# Minibinder variants against a Lysobacter HEAT repeat domain-containing protein

Target, a HEAT repeat domain-containing protein from Lysobacter (possibly a single domain of it): MTDLSIETTRFREWAGGGLGPREGQWECDYSDWPAWHRAVLAKVDESNPRGWSQAEIGHVLYAIARDNDAQYLVREIRKRRPGALRFLARASLAHGEADARWQLAAELEHLAEDEEAQALLFALATDQDEYVRRRAIRALAGLGVRAAEELAWAAWHRADEYQEWARMSVLECLQMLGSPRLERLLAEAVQDDRPFLRQFAERMQNLK

Starting minibinder: MKFVKKLLKKQFKADKKFRKLYRQVHFEIDHIDFFKLEDLIRLVRQYADPETAEEIVEEVKEAWAEDVAEEAQ

Backbone model:
């Protein structure tokens, strides 16, 4: 058994012994993140992802998904092996949990002038999960990709559970892109009865 | 607002109901400088466990006061 397989199994066994429904950042209660982090990063450092087995790809994507509080793994993988980051982002489209997909989307923003990263971000921007879409659209906006404007506009109009927060992200995306549509959405948001969206919009107007 | 951000991140990990919210807003909460004290109190009362919400509210008020005091220096 490899260190990656051993440490991933240890987490799974701990998680399977849970005492009830797992919500939020429940993974923070695991005590041996340092060992699991080391095992994943050793695998990335010592080998080419194209040679990984399906089980190994699964272990790495699972670890990334569980690392959703620190987001340490995706950040370190990007720094050490940008090619591995792209490989994992592509693999995540078919095999990754939402919590891995949004982290990979966010980290792809840091691969400037990378056509494959942008293509992957477009795929993630149409994800079934709203938070994955949100982070992918934000990443495209941060890269200055003009098509992100239409994606953000569409996102404004979706009826999602966390729409208040999704709309704050839309406003930020339009601001980053210098979109002329920003003024219209700000005018709407300052009249919204949801306080975080309203206050965010008011502050954004004052910063102009 | 470093003290308020540190407190909220602590409570997002400690409070089971806040944990659920954090997954959906942790990126946006980094813009916490855009929010007023009363909105943060409303957030806590709306999303935190009712049994502990008022204790968290008092901690938020204390952290806010520390941030205001530091900004005055």
């Amino acid at each position: 058994m490899t260190d990656l397989s051993i440490e991933t199994t240890r987490f799974r066994e701990w998680a399977g012994g849970g005492l009830g429904p797992r919500e939020g950042q429940w993974e923070c209660d695991y005590s041996d993140w340092p060992a699991w982090h080391r095992a994943v990063l050793a695998k990335v450092d010592e080998s080419n992802p194209r040679g990984w087995s399906q089980a190994e790809i699964g272990h790495v994507l699972y670890a990334i998904a569980r690392d959703n509080d620190a987001q340490y793994l995706v950040r370190e993988i990007r720094k050490r092996r940008p090619g591995a980051l792209r490989f994992l982002a592509r693999a995540s489209l078919a095999h990754g949990e939402a919590d891995a997909r949004w982290q990979l989307a966010a980290e792809l923003e840091h691969l400037a002038e990378d056509e494959e990263a942008q293509a992957l971000l477009f795929a993630l921007a149409t994800d079934q999960d709203e938070y994955v879409r949100r982070r992918a659209i934000r990443a495209l906006a941060g890269l200055g990709v003009r098509a992100a404007e239409e994606l953000a506009w569409a996102a404004w109009h979706r009826a999602d559970e966390y729409q208040e927060w999704a709309r704050m992200s839309v406003l930020e995306c339009l601001q980053m892109l210098g979109s002329p549509r920003l003024e219209r959405l700000l005018a709407e948001a300052v009249q919204d009865d949801r306080p975080f969206l309203r206050q965010f919009a008011e502050r954004m107007q004052n910063l102009k | 607002m470093k003290f308020v951000k540190k407190l909220l991140k602590k409570q997002f990990k400690a409070d089971k109901k806040f944990r659920k919210l954090y997954r959906q807003v942790h990126f946006e909460i980094d813009h916490i400088d855009f929010f007023k004290l009363e909105d943060l109190i409303r957030l806590v009362r709306q999303y935190a466990d009712p049994e502990t919400a008022e204790e968290i509210v008092e901690e938020v008020k204390e952290a806010w006061a520390e941030d205001v005091a530091e900004e005055a220096q």

All structures and effects described here were predicted, and none was measured.

## Variant 1: R23W/K36H

R23W/K36H ranked lower than the starting binder, which remained the template, the running best on which each variant was built. The mutations replaced positive side chains in helix 2 and the following loop with aromatic rings. Neither binder could be placed reliably on the target, so no contact explained the decline.

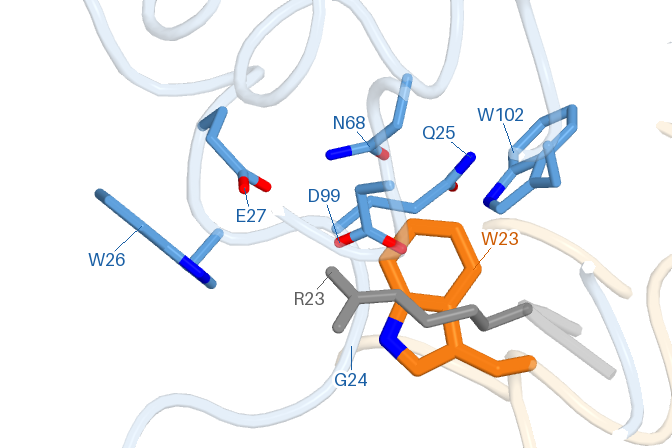
R23W near target Q25, W26, D99 and W102, with the old side chain in gray, the new one in orange and target residues in blue. Here and below, any dashes link polar atoms that lie close in one sampled model; a bond that most other predictions lack is treated as absent in the text.

## Variant 2: H26F/L40W

H26F/L40W was predicted to be neutral and was not kept. Phenylalanine in helix 2 and tryptophan in helix 3 offered more nonpolar surface, but the binder still had no well-defined position on the target.

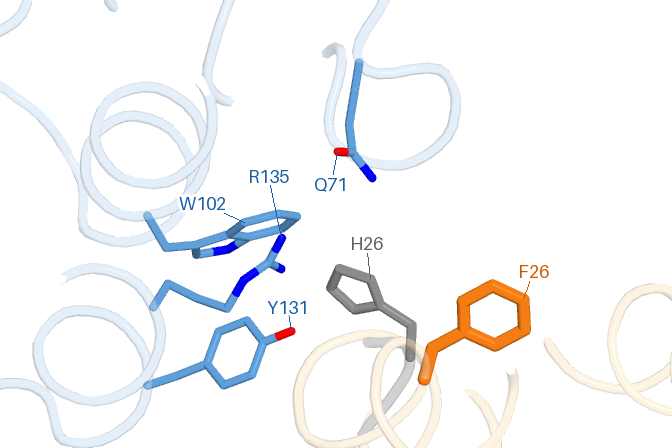
H26F shown with target Q71, W102, Y131 and R135.

## Variant 3: R19H/R23I

Predicted affinity fell with R19H/R23I, and the template stayed as it was. Both mutations removed arginines from helix 2, and the binder's placement remained uncertain. Both variants lacking binder R23 had ranked lower, hinting that it was useful, although neither changed it alone.

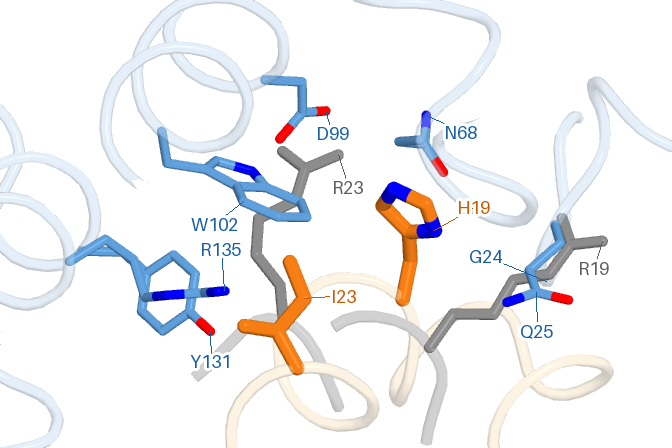
R19H/R23I near target Q25, D99, W102 and Y131, with the old binder laid onto the new pose.

## Variant 4: F12Q/E28F

F12Q/E28F was strongly favored by the calculation and became the template. The previously unplaced binder now adopted a definite pose. Its Q12, in helix 1, hydrogen-bonded to target Q25, while its F28, in helix 2, lay against target W165 and F196.

A glutamate is costly to bury against aromatic rings, whereas phenylalanine can cover them and displace water. That was a plausible source of the gain, but the polar contact from Q12 arrived at the same time, so the credit could not be divided.

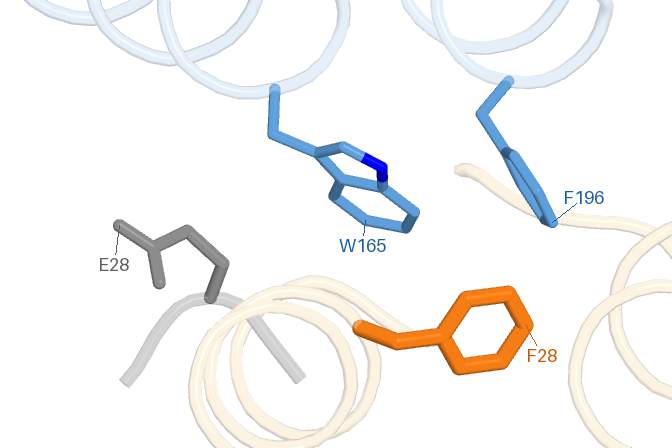
E28F beside target W165 and F196, with the old binder laid onto the new pose.

## Variant 5: Y22S/F34Y

Y22S/F34Y left predicted affinity about level and was not carried forward. In helix 2, binder Y22 had rested against target Q25 and hydrogen-bonded to target D99; the shorter serine bonded to Q25 instead. Binder Y34 preserved the phenylalanine's backbone hydrogen bond to target Q199 and its packing against F200, R203, M204 and L207, suggesting room for the hydroxyl.

Elsewhere, target D69 gained a hydrogen bond from binder H26 and lost its salt bridge with binder K13, and binder Q12 released target Q25.

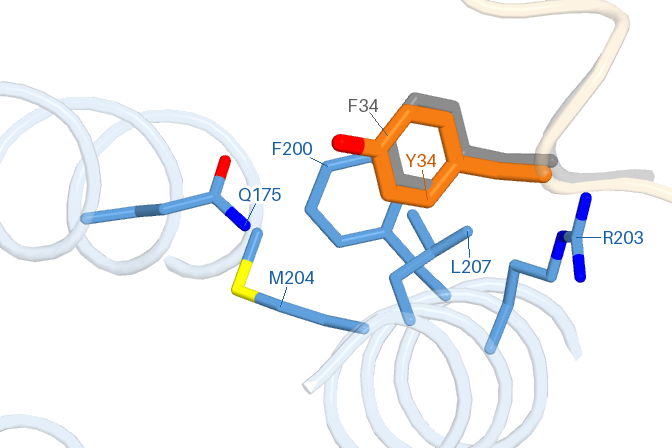
F34Y among target Q175, F200, R203, M204 and L207.

## Variant 6: R19E/Y22Q

R19E/Y22Q ranked far lower than the template and was dropped. Binder R19 had lain along target G24 and Q25 and formed a salt bridge with D29, whereas glutamate found no lasting partner. Binder Q22 hydrogen-bonded to target Q25 in place of D99. The pose shifted, and binder Q12 lost its bond to target Q25.

Since a similar exchange at position 22 had been tolerated in variant 5, the charge reversal near an acidic target residue seemed the likelier cause.

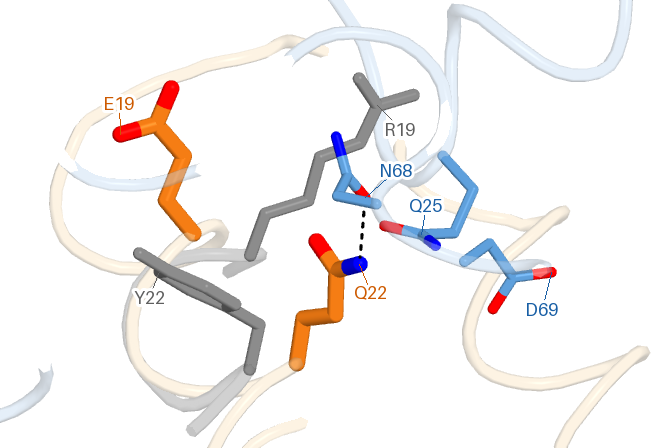
R19E/Y22Q near target Q25, N68 and D69, with the old binder laid onto the new pose.

## Variant 7: F34M/K36R/R42F

Predicted affinity rose with F34M/K36R/R42F, which became the template. At the end of helix 2, M34 retained the backbone bond to target Q199 and the packing against F200, R203, M204 and L207. In the binder's loop, R36 added a hydrogen bond to target Q199, which lysine had only leaned against. In helix 3, F42 covered target P195 and F196 as arginine had, while binder D39 lost contact with F196.

Flexible methionine may have fitted its site better, and arginine offers more hydrogen-bonding geometries than lysine, but no mutation's share was isolated.

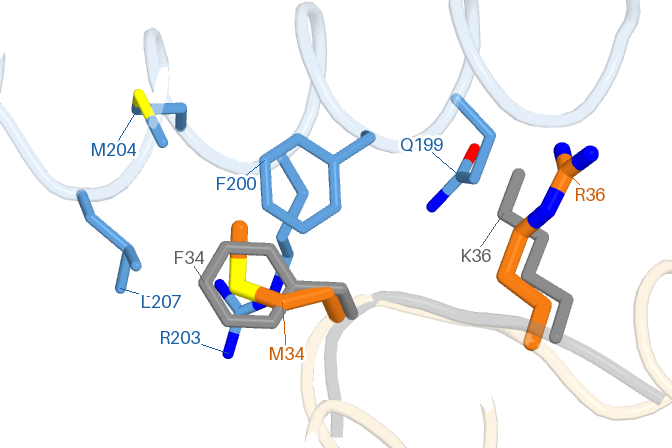
F34M/K36R with target Q199, F200, R203, M204 and L207.

## Variant 8: Y22S/R36K

Y22S/R36K was predicted to be strongly deleterious and was discarded. Serine again traded the bond to target D99 for one to Q25, and lysine gave up the bond to target Q199. Binder Q12 and R19 lost hydrogen bonds to target Q25, and binder K13 lost its salt bridge to target D69. New contacts from binder H26 to target D69 and binder D39 to target F196 apparently did not compensate.

S22 and K36 had coexisted in the neutral variant 5, so their cost seemed to depend on the surrounding sequence.

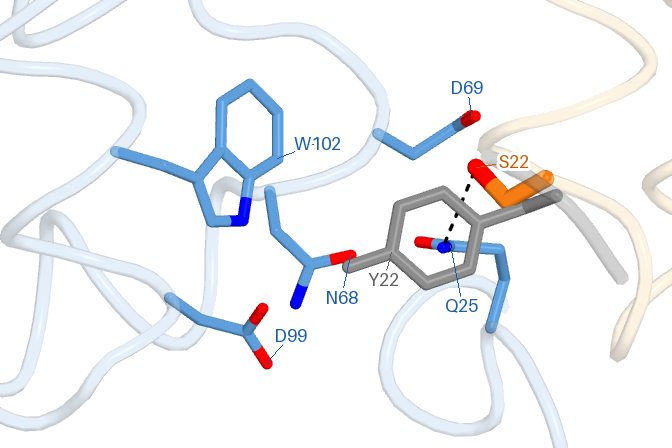
Y22S near target Q25, N68, D69, D99 and W102.

## Variant 9: H26N/M34F

By the score, H26N/M34F was far inferior, and the template was retained. Binder H26, in helix 2, had only grazed target Q25, N68, D69 and Q71, while M34 had nestled against the target helix carrying F200 and M204. The variant had no dependable pose. Phenylalanine had occupied position 34 in well-placed binders before, so the contacts did not explain so large a fall.

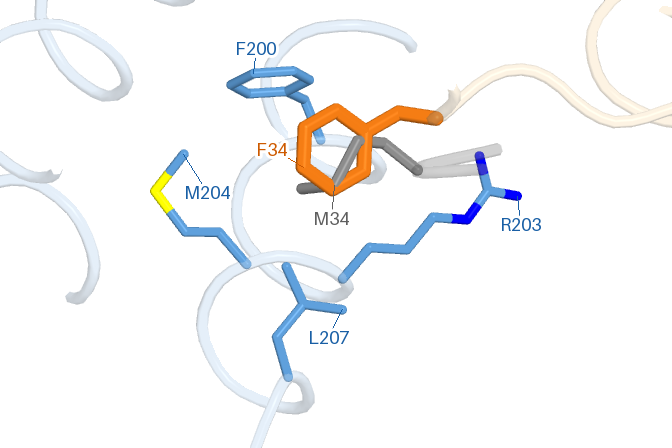
M34F shown with target F200, R203, M204 and L207.

## Variant 10: K13R/H26N/M34F

The calculation strongly disfavored K13R/H26N/M34F, which was set aside. In helix 1, K13 had touched target C28 and paired with D69, but neither R13 nor N26 held a stable contact. The pose moved: binder F34 lacked the packing against target M204, and its backbone bond switched from target Q199 to R203.

Binder Q12 and R19 lost their bonds to target Q25, and R19 its salt bridge to target D29. Gains elsewhere, including a salt bridge from binder K9 to target D69, seemed insufficient to offset the rearrangement.

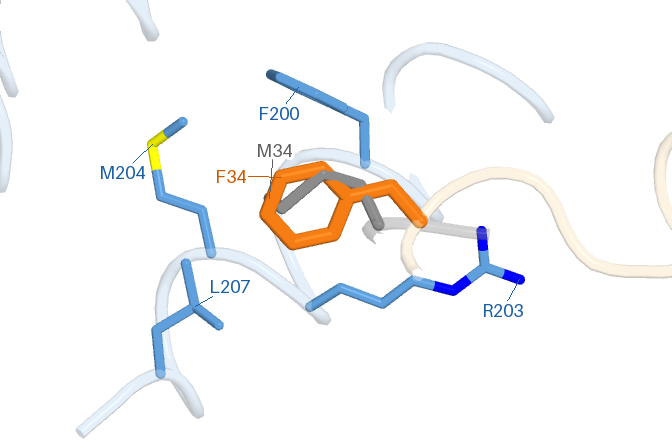
M34F in this variant, alongside target F200, R203, M204 and L207.

## Variant 11: K13E/R36Q/D39Q

With K13E/R36Q/D39Q, predicted affinity fell sharply, leaving the template unchanged. Binder K13 had paired with target D69, and binder R36 and D39 had both met target Q199; the variant could no longer be positioned with confidence. Repulsion between the new glutamate and target D69 was one possible reason, inseparable from the changes around Q199.

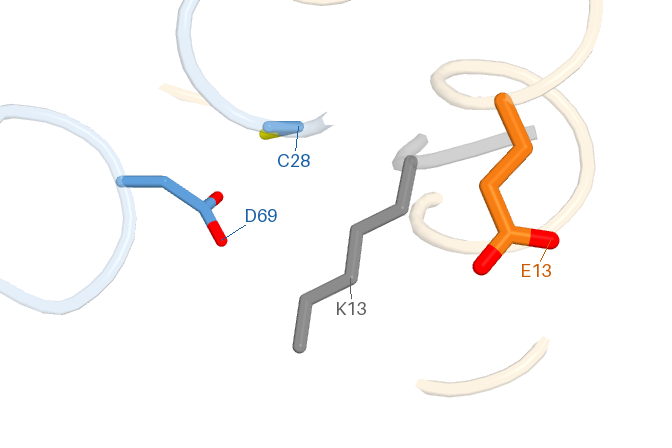
K13E near target C28 and D69, with the variant laid onto the earlier design's pose.

## Variant 12: F18L/M34F

F18L/M34F ranked lower and was not adopted. Position 18, in helix 2, had no persistent target contact with either side chain, and F34 had the same partners as methionine. Farther away, binder Y47 lost its hydrogen bond and packing with target W165, and binder R19 lost its backbone bond to target Q25. Binder K9, R23 and Q24 gained polar contacts with target D69, D129 and R134, respectively.

Every variant containing M34F had declined, which suggested a preference for methionine, though other mutations always accompanied it.

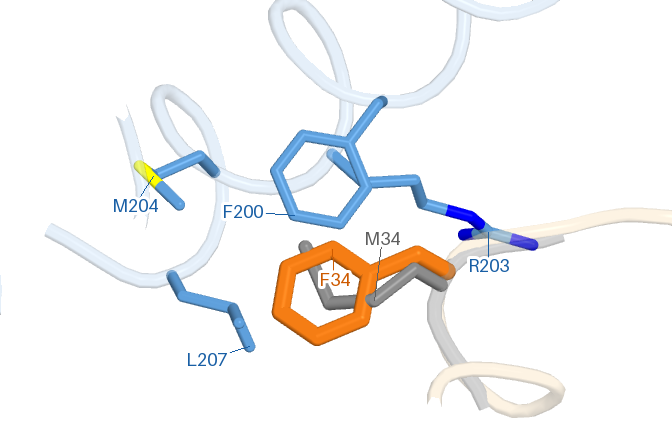
M34F surrounded by target F200, R203, M204 and L207.

## Variant 13: L21N/H26N

L21N/H26N was predicted to be beneficial and became the template. In helix 2, L21 had packed against target Y162 and H26 had skimmed the surface, but neither asparagine engaged the target steadily. Binder R23 gained a salt bridge to target D129, while binder Q12 lost its bond to target Q25.

The benefit may therefore have been indirect, through how the helix presented its other side chains. The result also argued against H26N alone explaining variants 9 and 10.

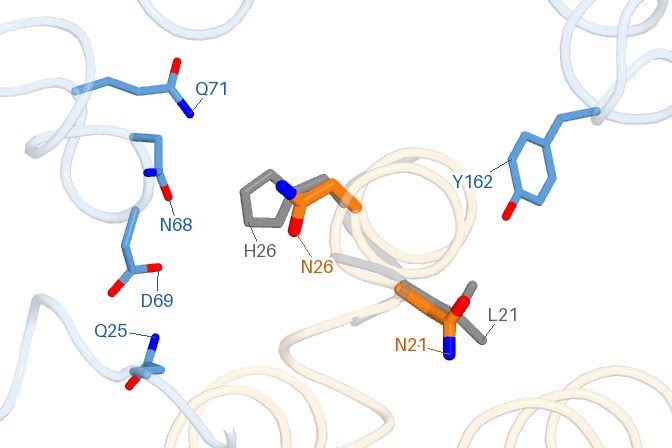
L21N/H26N with target Q25, N68, D69, Q71 and Y162.

## Variant 14: F27R/L43I

F27R/L43I was far inferior by the score and was rejected. Binder F27, in helix 2, had sat against target W165, M168, S169 and F200, and L43, in helix 3, against target W165 and F196. No reliable pose remained. Placing a charge in this largely nonpolar site was probably costly, although the beta-branched isoleucine could also have disturbed the packing.

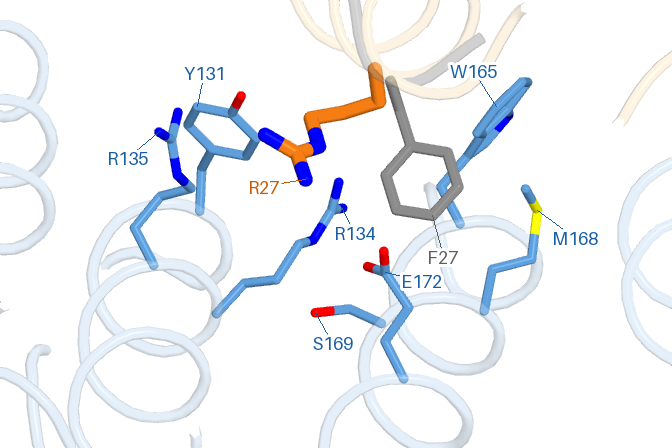
F27R among target Y131, R134, W165, M168, S169 and E172.

## Variant 15: K13R/F27S/D39I

Predicted affinity fell steeply with K13R/F27S/D39I, so the template stood. In it, binder K13 only brushed target D69, and binder D39 lay against target Q199. The variant's placement was uncertain. Serine is too small and polar to replace a phenyl ring against target W165, M168 and F200, so losing F27 offered a common explanation for this variant and the previous one, without proving it.

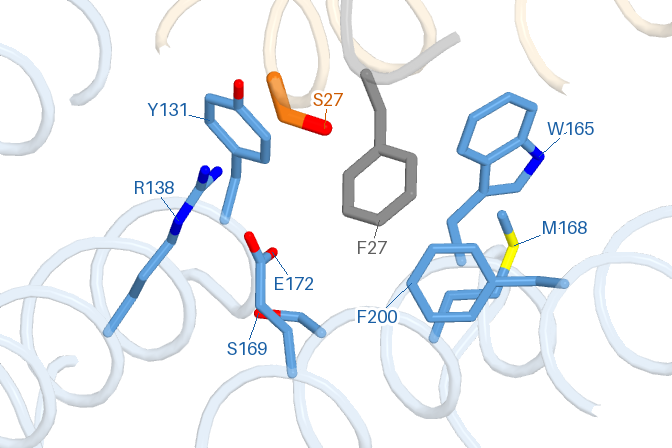
F27S shown with target W165, M168, S169, E172 and F200.

## Variant 16: R36T/F42R

R36T/F42R ranked about level with the template and did not replace it. Threonine scarcely reached target Q199, giving up the arginine's hydrogen bond. Binder R42 packed against target P195 and F196 as phenylalanine had, presumably through its aliphatic stem, and binder D39 regained contact with F196. Neither R36 nor F42 appeared essential in this background.

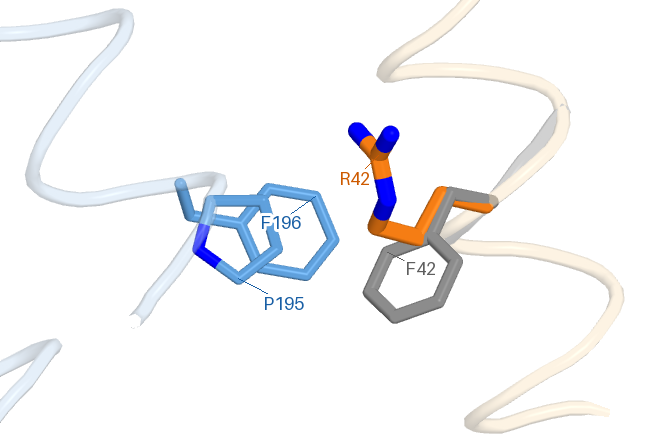
F42R beside target P195 and F196.

## The final design

The best design was variant 13, which carried F12Q/L21N/H26N/E28F/F34M/K36R/R42F. It ranked far higher than the start, and its interface was predicted with confidence.

Final sequence: MKFVKKLLKKQQKADKKFRKNYRQVNFFIDHIDMFRLEDLIFLVRQYADPETAEEIVEEVKEAWAEDVAEEAQ

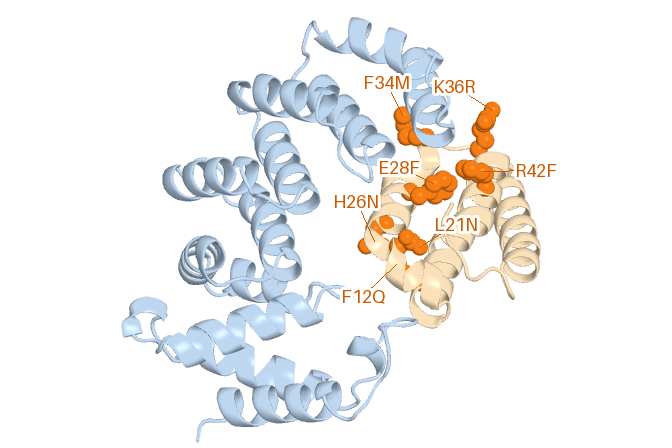
The whole final complex, with the target in pale blue, the binder in pale orange and side chains that differ from the start as orange spheres.

## What this target wants from a binder

The predictions favored a hydrophobic core over target W165, M168, F196 and F200, supplied by binder F27, F28, F35 and L43, with Y47 adding packing and a hydrogen bond at target W165. At binder position 34, methionine appeared preferable to phenylalanine against target F200, R203, M204 and L207. Backbone hydrogen bonds from binder D33 to target R203 and binder M34 to target Q199 secured that end of helix 2.

Around this core, the favored design presented basic and hydrogen-bonding side chains. Binder R23 paired with target D99 and D129, binder Y22 bonded to D99, binder H31 to target E172, and binder R19 to the backbone of target Q25. Binder positions 21 and 26 accepted small polar residues without direct contact, and positions 36 and 42 tolerated a joint change.

The calculation disfavored variants that put a charged or small polar residue at binder position 27, introduced glutamate at 13 or 19, or removed R23, and glutamate at 28 appeared only in poorly placed binders. Because every variant combined mutations, each of these preferences remained an inference from predicted results.